Designing a nanobody against a pyrroline-5-carboxylate reductase-like protein

The target is a pyrroline-5-carboxylate reductase-like protein from Thermoprotei, possibly a single domain of it: MKIMEDLTIGILGAGKIGSAIVRAIRLKYPSIHVIATARKDETLRNVKDLEVETTKDNNYAVNKSDVIILSVKPQHFPTVLRQVGIESWRDKVVISIMAGVKLSTLSTLLNNAEVYRAMPNINAIVYKSTTTIAENNGKSRELVENIFKTLGNVYWLPEEYLDIWTALVR

The starting nanobody, numbered sequentially along its chain, is: QVQLQESGGGLVQPGGSLRLSCAASGSINSDNVVGWYRQAPGKQREPVAISYSGGSPNYAEPVKGRFTISRDNAQNKVYLQMNSLKPEDTAVYYCWLINVLTFEESWGQGTQVTVSS

Computed backbone of the complex, before any changes:
Amino acid sequence: MKIMEDLTIGILGAGKIGSAIVRAIRLKYPSIHVIATARKDETLRNVKDLEVETTKDNNYAVNKSDVIILSVKPQHFPTVLRQVGIESWRDKVVISIMAGVKLSTLSTLLNNAEVYRAMPNINAIVYKSTTTIAENNGKSRELVENIFKTLGNVYWLPEEYLDIWTALVR
Amino acid sequence: QVQLQESGGGLVQPGGSLRLSCAASGSINSDNVVGWYRQAPGKQREPVAISYSGGSPNYAEPVKGRFTISRDNAQNKVYLQMNSLKPEDTAVYYCWLINVLTFEESWGQGTQVTVSS
């Protein structure tokens, strides 16, 4: 695994939460190369002041990144899978913030990727997030934790509690 | 839960062709992503071909140009046409389906494909 400042991080879906993640990463780790994607040029303008690479091409973003953050709505995940070749996921660290998409589903669909599931909340915009991350056996837990600590506090929970916890604290 | 049953596997010479069939117990529609995975002896199960309700399928690099996934909505079947078969294609092939609204998965029991002289 590269050190934090040698990484390329791709954020697929630069909506409200995705762009907050981009901003937090750029503020804490200004040397990290960030590639952000969205469907609309207007959405990509929200992050252009952050000196990040922007594209609509999810396959390009995945191929060029060491770490991918899946920040699309769950109903758009099949579209991402169609756009990104199966081999492009191999050996990547993939962090999903999509509600309701289980680790087992991610593992099956993403061809040897090291998968994580994290649930930040809307307070990420003001760096006051409480992010819950699903317990797993991943090798990159510290890296994933450091990324989401840029947004606020981080807690690791058994996966079955992530969606329940989110509903209770909203 | 949709149940899946594969058929069409067997022994074939290198350069030969096989067509795998997967019968689903329920409707295959625009809420379903379907595909084929394979597992060779001593290896992890890997994706081969993924079909979405719209757009082009995704293929694993070793099979591009040789394998074609398709579906028959009237019969609730998914197919994998395998041409120009090589010994390294030898594996158990599994049909797979996921409902993208619920994220419920279904797997078939697998069908053996053996490519040997």
């Amino acid at each position: 695994m590269k050190i934090m400042e040698d990484l390329t991080i791709g954020i697929l879906g630069a909506g409200k939460i995705g762009s907050a993640i981009v901003r937090a990463i750029r503020l804490k780790y200004p040397s990290i190369h960030v590639i952000a994607t969205a469907r609309k040029d207007e959405t990509l303008r929200n992050v252009k002041d952050l000196e990040v690479e922007t594209t609509k091409d999810n396959n390009y973003a995945v191929n060029k990144s060491d770490v991918i953050i899946l920040s699309v709505k769950p109903q758009h995940f099949p579209t991402v899978l169609r756009q990104v070749g199966i081999e492009s996921w191999r050996d990547k660290v993939v962090i999903s913030i999509m509600a309701g998409v289980k680790l087992s589903t991610l593992s099956t669909l993403l061809n040897n990727a090291e998968v994580y599931r994290a649930m930040p909340n809307i307070n990420a915009i003001v760096y006051k997030s409480t992010t819950t991350i699903a317990e797993n056996n991943g090798k990159s837990r510290e890296l994933v934790e450091n990324i989401f600590k840029t947004l606020g506090n981080v807690y690791w929970l058994p996966e079955e509690y992530l969606d329940i916890w989110t509903a209770l604290v909203r | 839960q949709v149940q899946l049953q594969e058929s069409g596997g067997g022994l074939v010479q290198p350069g030969g062709s096989l067509r795998l069939s997967c019968a689903a117990s329920g409707s295959i529609n625009s809420d379903n992503v379907v595909g084929w995975y394979r597992q060779a002896p001593g290896k992890q199960r890997e994706p081969v071909a993924i079909s979405y309700s719209g757009g082009s399928p995704n293929y694993a690099e070793p099979v591009k140009g040789r394998f074609t996934i398709s579906r028959d909505n009237a019969q609730n079947k998914v197919y994998l046409q395998m041409n120009s078969l090589k010994p390294e294609d030898t594996a158990v092939y599994y049909c797979w389906l996921i409902n993208v609204l619920t994220f419920e998965e279904s797997w078939g029991q697998g069908t053996q494909v053996t490519v040997s002289s």

All structures and binding effects described here are computed predictions, not experimental findings.

Trial 1. What does N58→E do in the nanobody's second binding loop, CDR2?

Result: Computed binding goes down relative to the starting design, which remains the incumbent, or best design so far. The mutation trades a neutral amide for a longer, negatively charged side chain. Neither design has a reliable position on the target, so the comparison is uncertain and no contact can explain it.

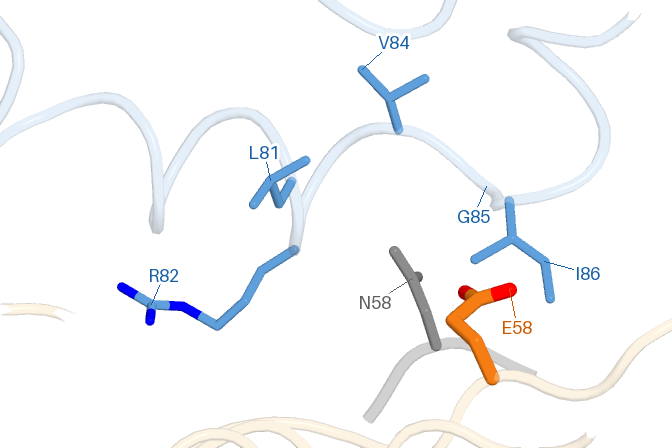
Binder N58→E near target L81, R82 and I86, with the old side chain in gray, the new one in orange and target residues in blue. Dashes in these pictures mark polar contacts in a single prediction; the text follows the consensus of the predictions, so the two can differ.

Trial 2. How does the nanobody respond to G55→Y + I98→N, in CDR2 and CDR3 respectively?

Result: The pair is predicted to weaken binding and is dropped. A flexible glycine becomes a bulky aromatic residue while a hydrophobic side chain turns polar. With both designs placed uncertainly, neither change can be singled out.

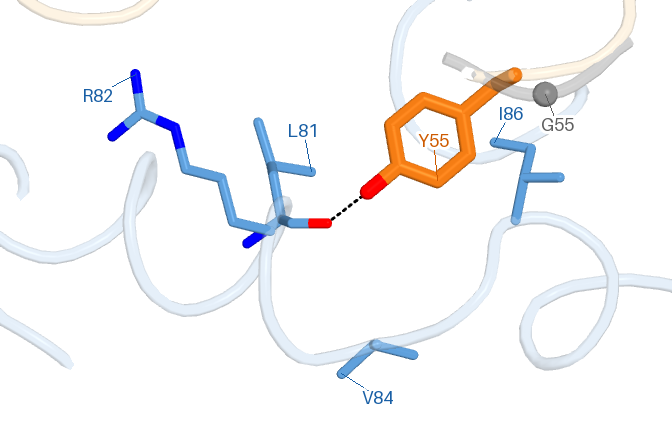
Binder G55→Y near target L81, R82 and I86, with the old binder laid onto the new pose.

Trial 3. What follows from replacing an aromatic residue in each of those loops, with Y52→D + F103→V?

Result: Predicted affinity falls, and the incumbent stays. Aspartate and valine offer less surface for packing than the rings they replace, but without a dependable model of the complex, that is only a possible reason.

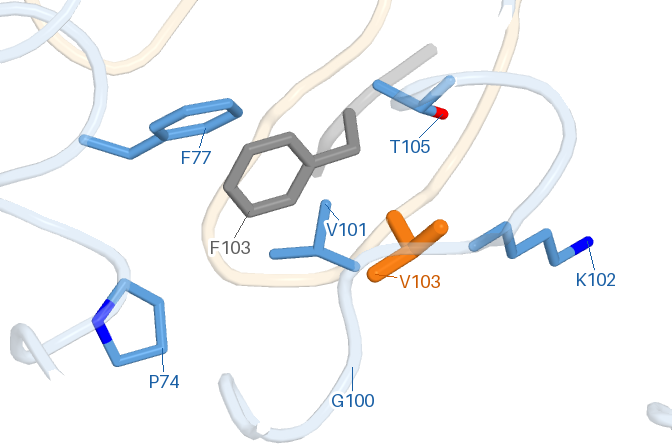
Binder F103→V near target P74, F77 and V101.

Trial 4. What about Y59→S in CDR2 together with F103→L in CDR3?

Result: This is a predicted loss, so neither mutation is kept. Leucine preserves the hydrophobic character of binder position 103, while serine removes most of the side chain at 59. The binding arrangement is still unresolved and offers no explanation.

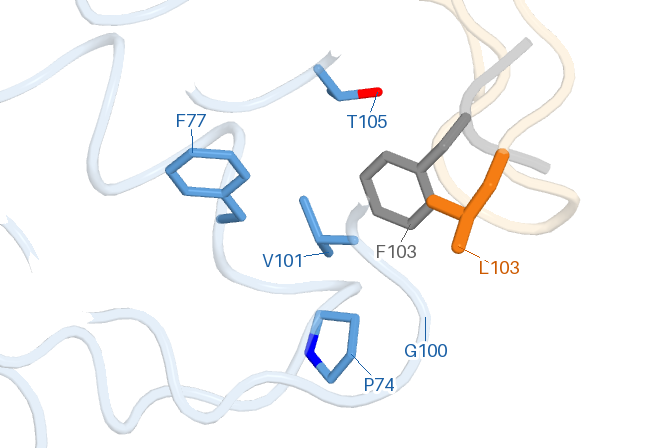
Binder F103→L near target P74, F77 and V101.

Trial 5. What happens with Y52→N alone?

Result: The mutation is predicted to destabilize the complex and is discarded. A small polar amide in place of this CDR2 ring leaves the nanobody's placement as doubtful as before.

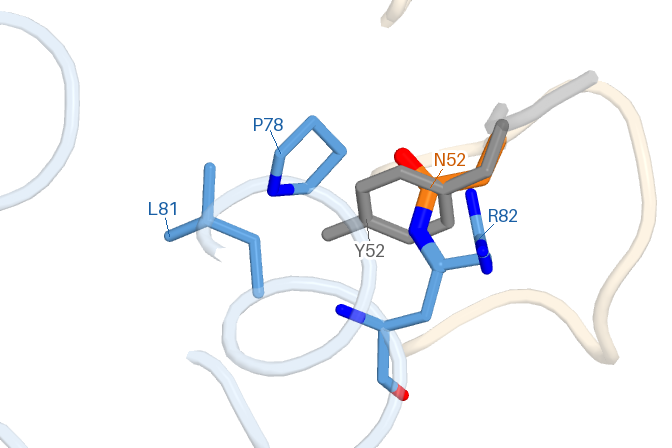
Binder Y52→N near target P78, L81 and R82.

Trial 6. How does a ring fare at binder position 58, with N58→H?

Result: Computed binding goes down, leaving the incumbent in place. Histidine can donate and accept hydrogen bonds, as asparagine can, though with a different geometry. The models are too uncertain to show whether that matters.

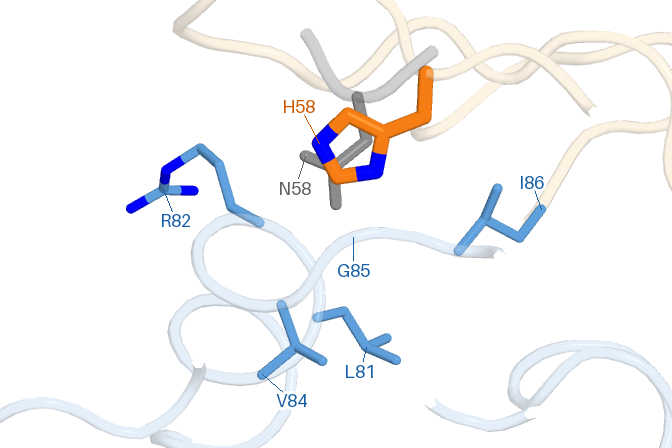
Binder N58→H near target L81, R82 and I86.

Trial 7. What is the effect of removing a CDR2 side chain entirely, with Y59→G?

Result: Predicted affinity falls, and the mutation is set aside. Glycine may loosen the nanobody's local structure, but neither design docks convincingly, so the cause is unknown.

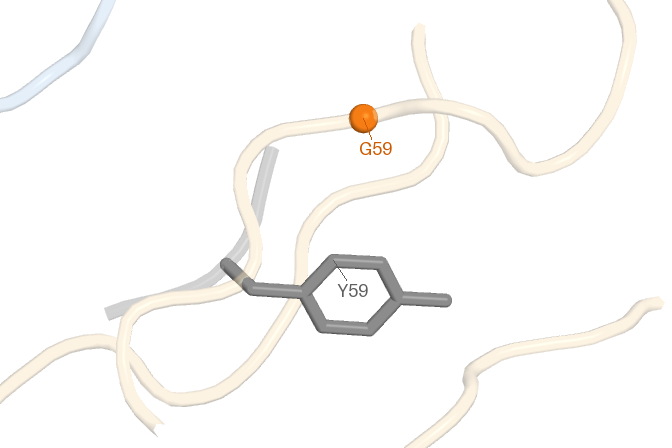
Binder Y59→G, with the old binder laid onto the new pose and no target residue close enough to be drawn.

Trial 8. What does deleting a hydroxyl group do, with Y52→F?

Result: The predicted gain is large, and this design becomes the incumbent. The tyrosine version had no reliable placement, whereas the nanobody now docks with F52 against target L81 and R82. A phenyl ring suits both leucine and the hydrocarbon stretch of an arginine side chain. One reasonable inference is that the site favors an aromatic ring but poorly accommodates a polar tip, which would also fit the earlier results with asparagine and aspartate.

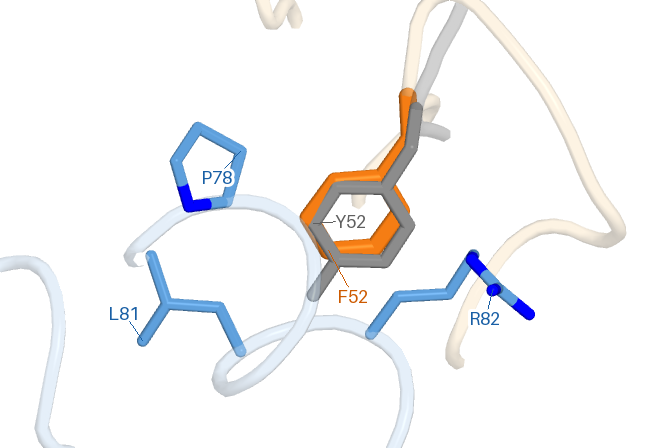
Binder Y52→F near target P78, L81 and R82.

Trial 9. With F52 carried forward, what does G55→L do in the same loop?

Result: The mutation is predicted to weaken binding sharply and is rejected. Binder G55 only grazes target R82, yet with leucine there the model no longer places the nanobody reliably. A bulky hydrophobic group may be unwelcome beside the charged arginine, or may alter the loop's shape. Even a position with little contact can matter.

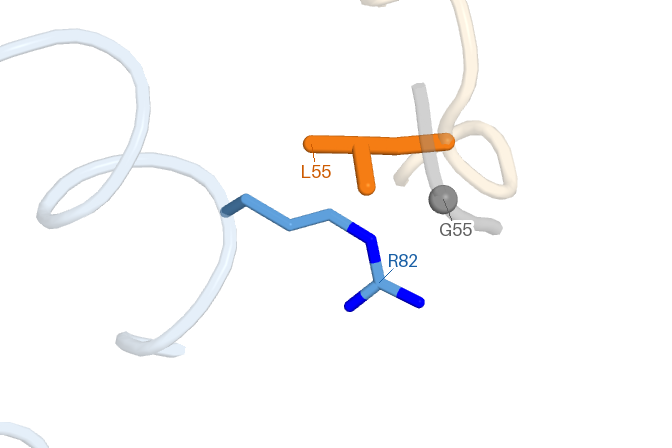
Binder G55→L near target R82.

Trial 10. How does E105→V, a change from charged to hydrophobic in CDR3, compare with the incumbent?

Result: Computed binding goes down, so the glutamate stays. Binder E105 both packs against target T105 and forms a hydrogen bond with it. Valine keeps the packing and reaches target T108, but loses that bond.

Other contacts appear: binder I50 meets target I86, binder I98 meets target L109, and the backbone of binder F103 hydrogen-bonds to target T105. These apparently fail to make up for the glutamate, suggesting that a well-matched polar partner is worth more here than extra packing.

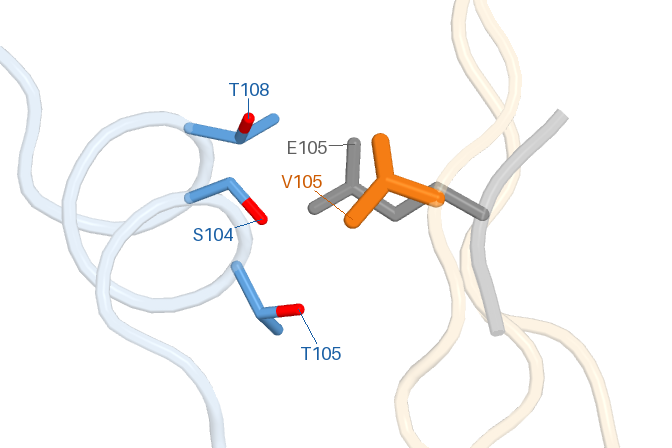
Binder E105→V near target S104, T105 and T108.

Trial 11. What comes of combining G55→D in CDR2 with F103→M in CDR3?

Result: The combination is a predicted loss, and the incumbent holds. Binder D55 packs against target R82 and forms a salt bridge with it, where glycine made only glancing contact. Meanwhile, binder F103 had rested against target P74, F77 and V101, and methionine retains F77 and V101 but loses P74.

A flexible chain may cover this hydrophobic patch less well than a broad ring, outweighing the salt bridge. Because the mutations arrive together, their separate effects remain unknown.

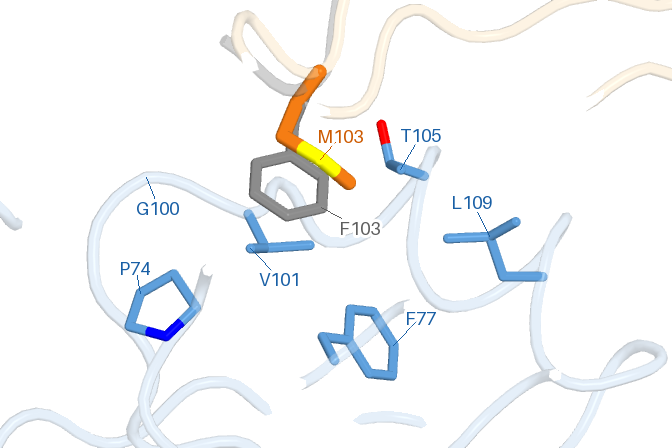
Binder F103→M near target P74, F77 and V101.

Trial 12. What happens when binder position 52 takes a positive charge, with F52→R?

Result: Predicted affinity falls steeply, and phenylalanine is retained. The ring's packing against target L81 and R82 gives way to an uncertain binding arrangement. Arginine probably makes a poor neighbor for both, bringing charge to a hydrophobic leucine and a like charge to R82.

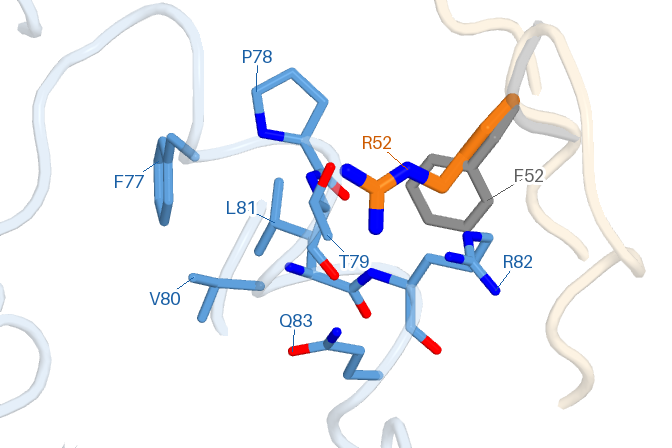
Binder F52→R near target P78, L81 and R82, with the variant laid onto the earlier design's pose.

Trial 13. How do two CDR2 mutations, F52→P + G55→V, work together?

Result: They are predicted to destabilize the complex greatly, and both are dropped. The incumbent's contacts from this pair to target L81 and R82 can no longer be established. Proline removes the aromatic surface and constrains the backbone, while valine puts a branched hydrophobic group where glycine was. Either could be responsible.

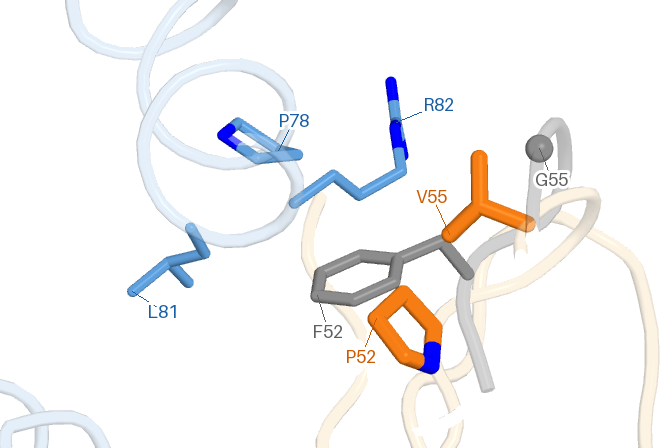
Binder F52→P + G55→V near target P78, L81 and R82.

Trial 14. What does another CDR2 pair, G54→E + N58→Q, do?

Result: The pair is predicted to strengthen binding, and both mutations join F52 in the new incumbent. Binder N58 hydrogen-bonds to the backbone of target L81, R82 and V84, and packs against R82 and I86. Q58 keeps those bonds, adds one to the I86 backbone, and packs against G85 instead. Elsewhere, binder I98 gains contact with target L109.

Glutamine's extra length may let its amide fit better where the target's helix gives way to a short loop. Binder E54, like the glycine before it, merely brushes target R82, although their opposite charges could attract at a distance. Neither mutation is tested alone, so the credit belongs to the pair.

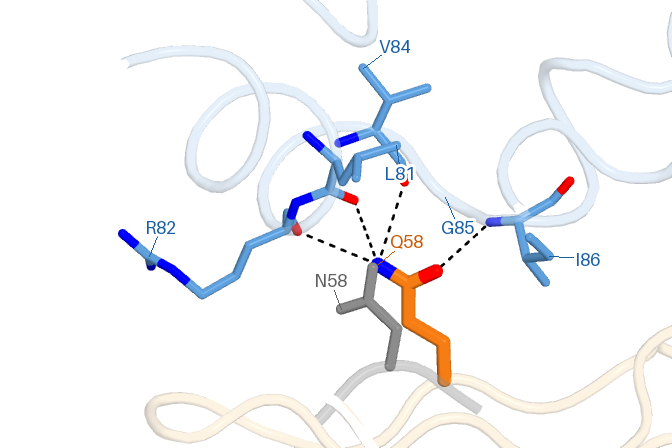
Binder N58→Q near target L81, R82, V84, G85 and I86.

Trial 15. What if leucine replaces both phenylalanines, with F52→L + F103→L?

Result: Computed binding drops far below the incumbent's, so both rings stay. Binder F52 had covered target L81 and R82, and binder F103 had covered target P74, F77 and V101. The variant has no trustworthy placement. Hydrophobicity alone seems insufficient at one or both positions, perhaps because leucine lacks a ring's reach and flat face.

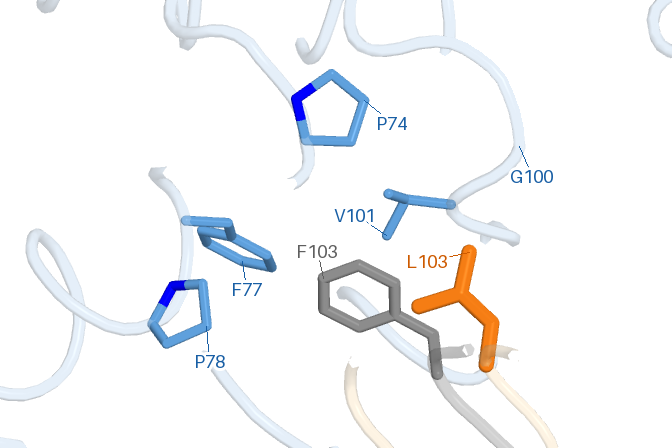
Binder F103→L near target P74, F77 and V101.

Trial 16. How does F52→R + F103→L compare?

Result: This is a large predicted loss, and the incumbent is unchanged. The packing of both binder rings is again replaced by an unresolved interface. Since F52→R alone had that effect in trial 12, this trial reveals little about leucine at 103.

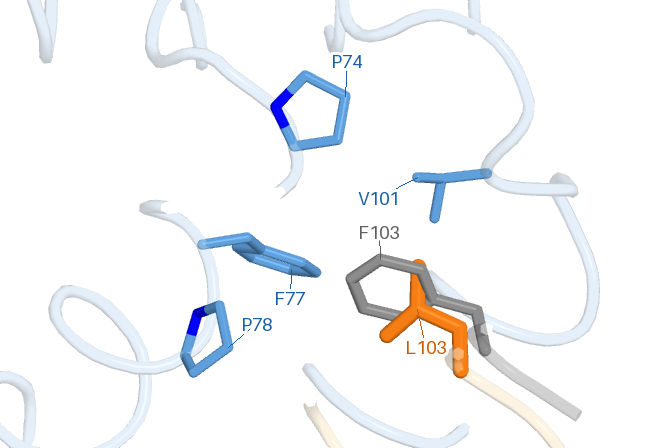
Binder F103→L near target P74, F77, P78 and V101.

Trial 17. What does Q58→E + F103→L do, with F52 left in place?

Result: Predicted affinity falls sharply, and neither mutation is adopted. The model no longer supports the hydrogen bonds from binder position 58 or the hydrophobic contacts from 103. Glutamate resembles glutamine in shape but normally cannot donate hydrogen bonds to backbone carbonyls. That offers a plausible cause, consistent with trial 1, though the leucine may contribute too.

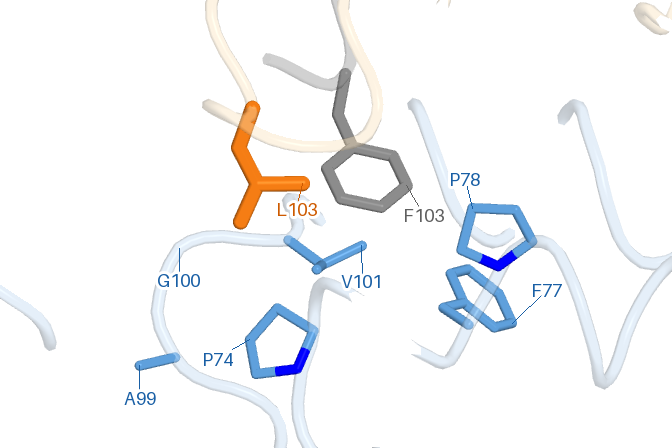
Binder F103→L near target P74, F77 and V101.

Trial 18. What is the effect of reversing a CDR2 charge, with E54→R?

Result: The mutation is predicted to weaken binding greatly, so E54 is kept. Both side chains make only marginal contact with target R82, and the one contact lost is between binder Q58 and target G85. That small change hardly explains the size of the effect. Repulsion between the two arginines is a plausible inference, since neutral glycine and negative glutamate are both tolerated here.

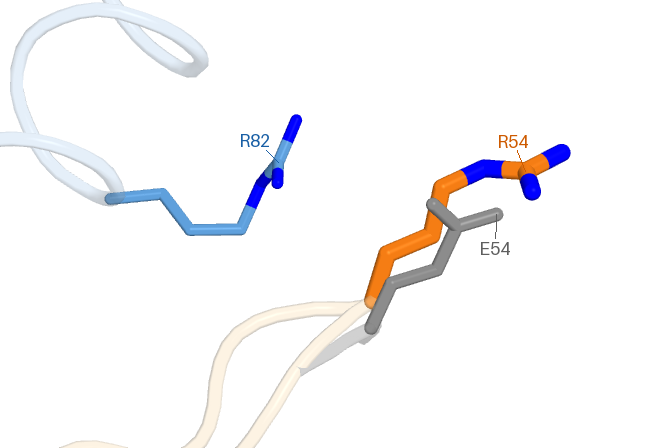
Binder E54→R near target R82.

The best design overall is the incumbent from trial 14, carrying Y52→F + G54→E + N58→Q. It has a confidently modelled interface and a large predicted gain over the start.

Its sequence is: QVQLQESGGGLVQPGGSLRLSCAASGSINSDNVVGWYRQAPGKQREPVAISFSEGSPQYAEPVKGRFTISRDNAQNKVYLQMNSLKPEDTAVYYCWLINVLTFEESWGQGTQVTVSS

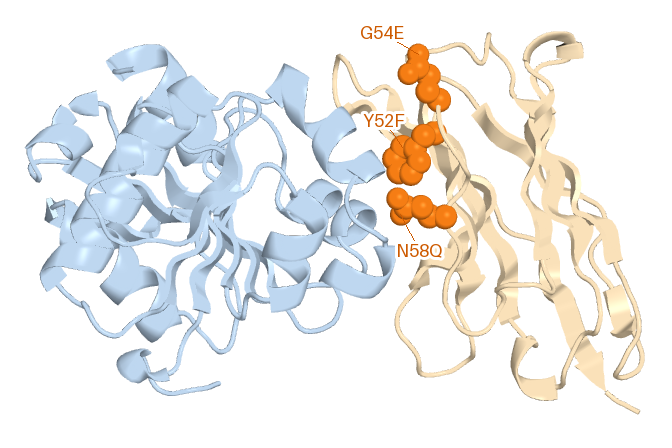
The whole final complex, with the target in pale blue, the binder in pale orange and side chains that differ from the start as orange spheres.

What does this target want from a binder? The predictions favor phenylalanine at binder position 52, against target L81 and R82, and a neutral amide at 58 that bonds to the target backbone between L81 and I86. They also favor keeping binder F103 on target P74, F77 and V101, although that position is only ever changed alongside another. Binder E105 supplies a polar partner for target T105.

The rest of the modelled interface is largely untested. In CDR3, V100 meets target P78, while W96 and I98 pack against target L109. Binder W96 and the framework residues Y37 and W107 gather around target T108. Further framework contacts join binder Q44 and R45 to target N112, binder P47 to target I86 and N111, and binder E61 to target E87.

Near target R82, the predictions favor glutamate at binder position 54, as part of its pairing with Q58, and glycine at 55. They argue against arginine at 52 or 54, a polar group at 52, a bulky hydrophobic residue at 55, and trading the hydrogen bond at 105 for more packing.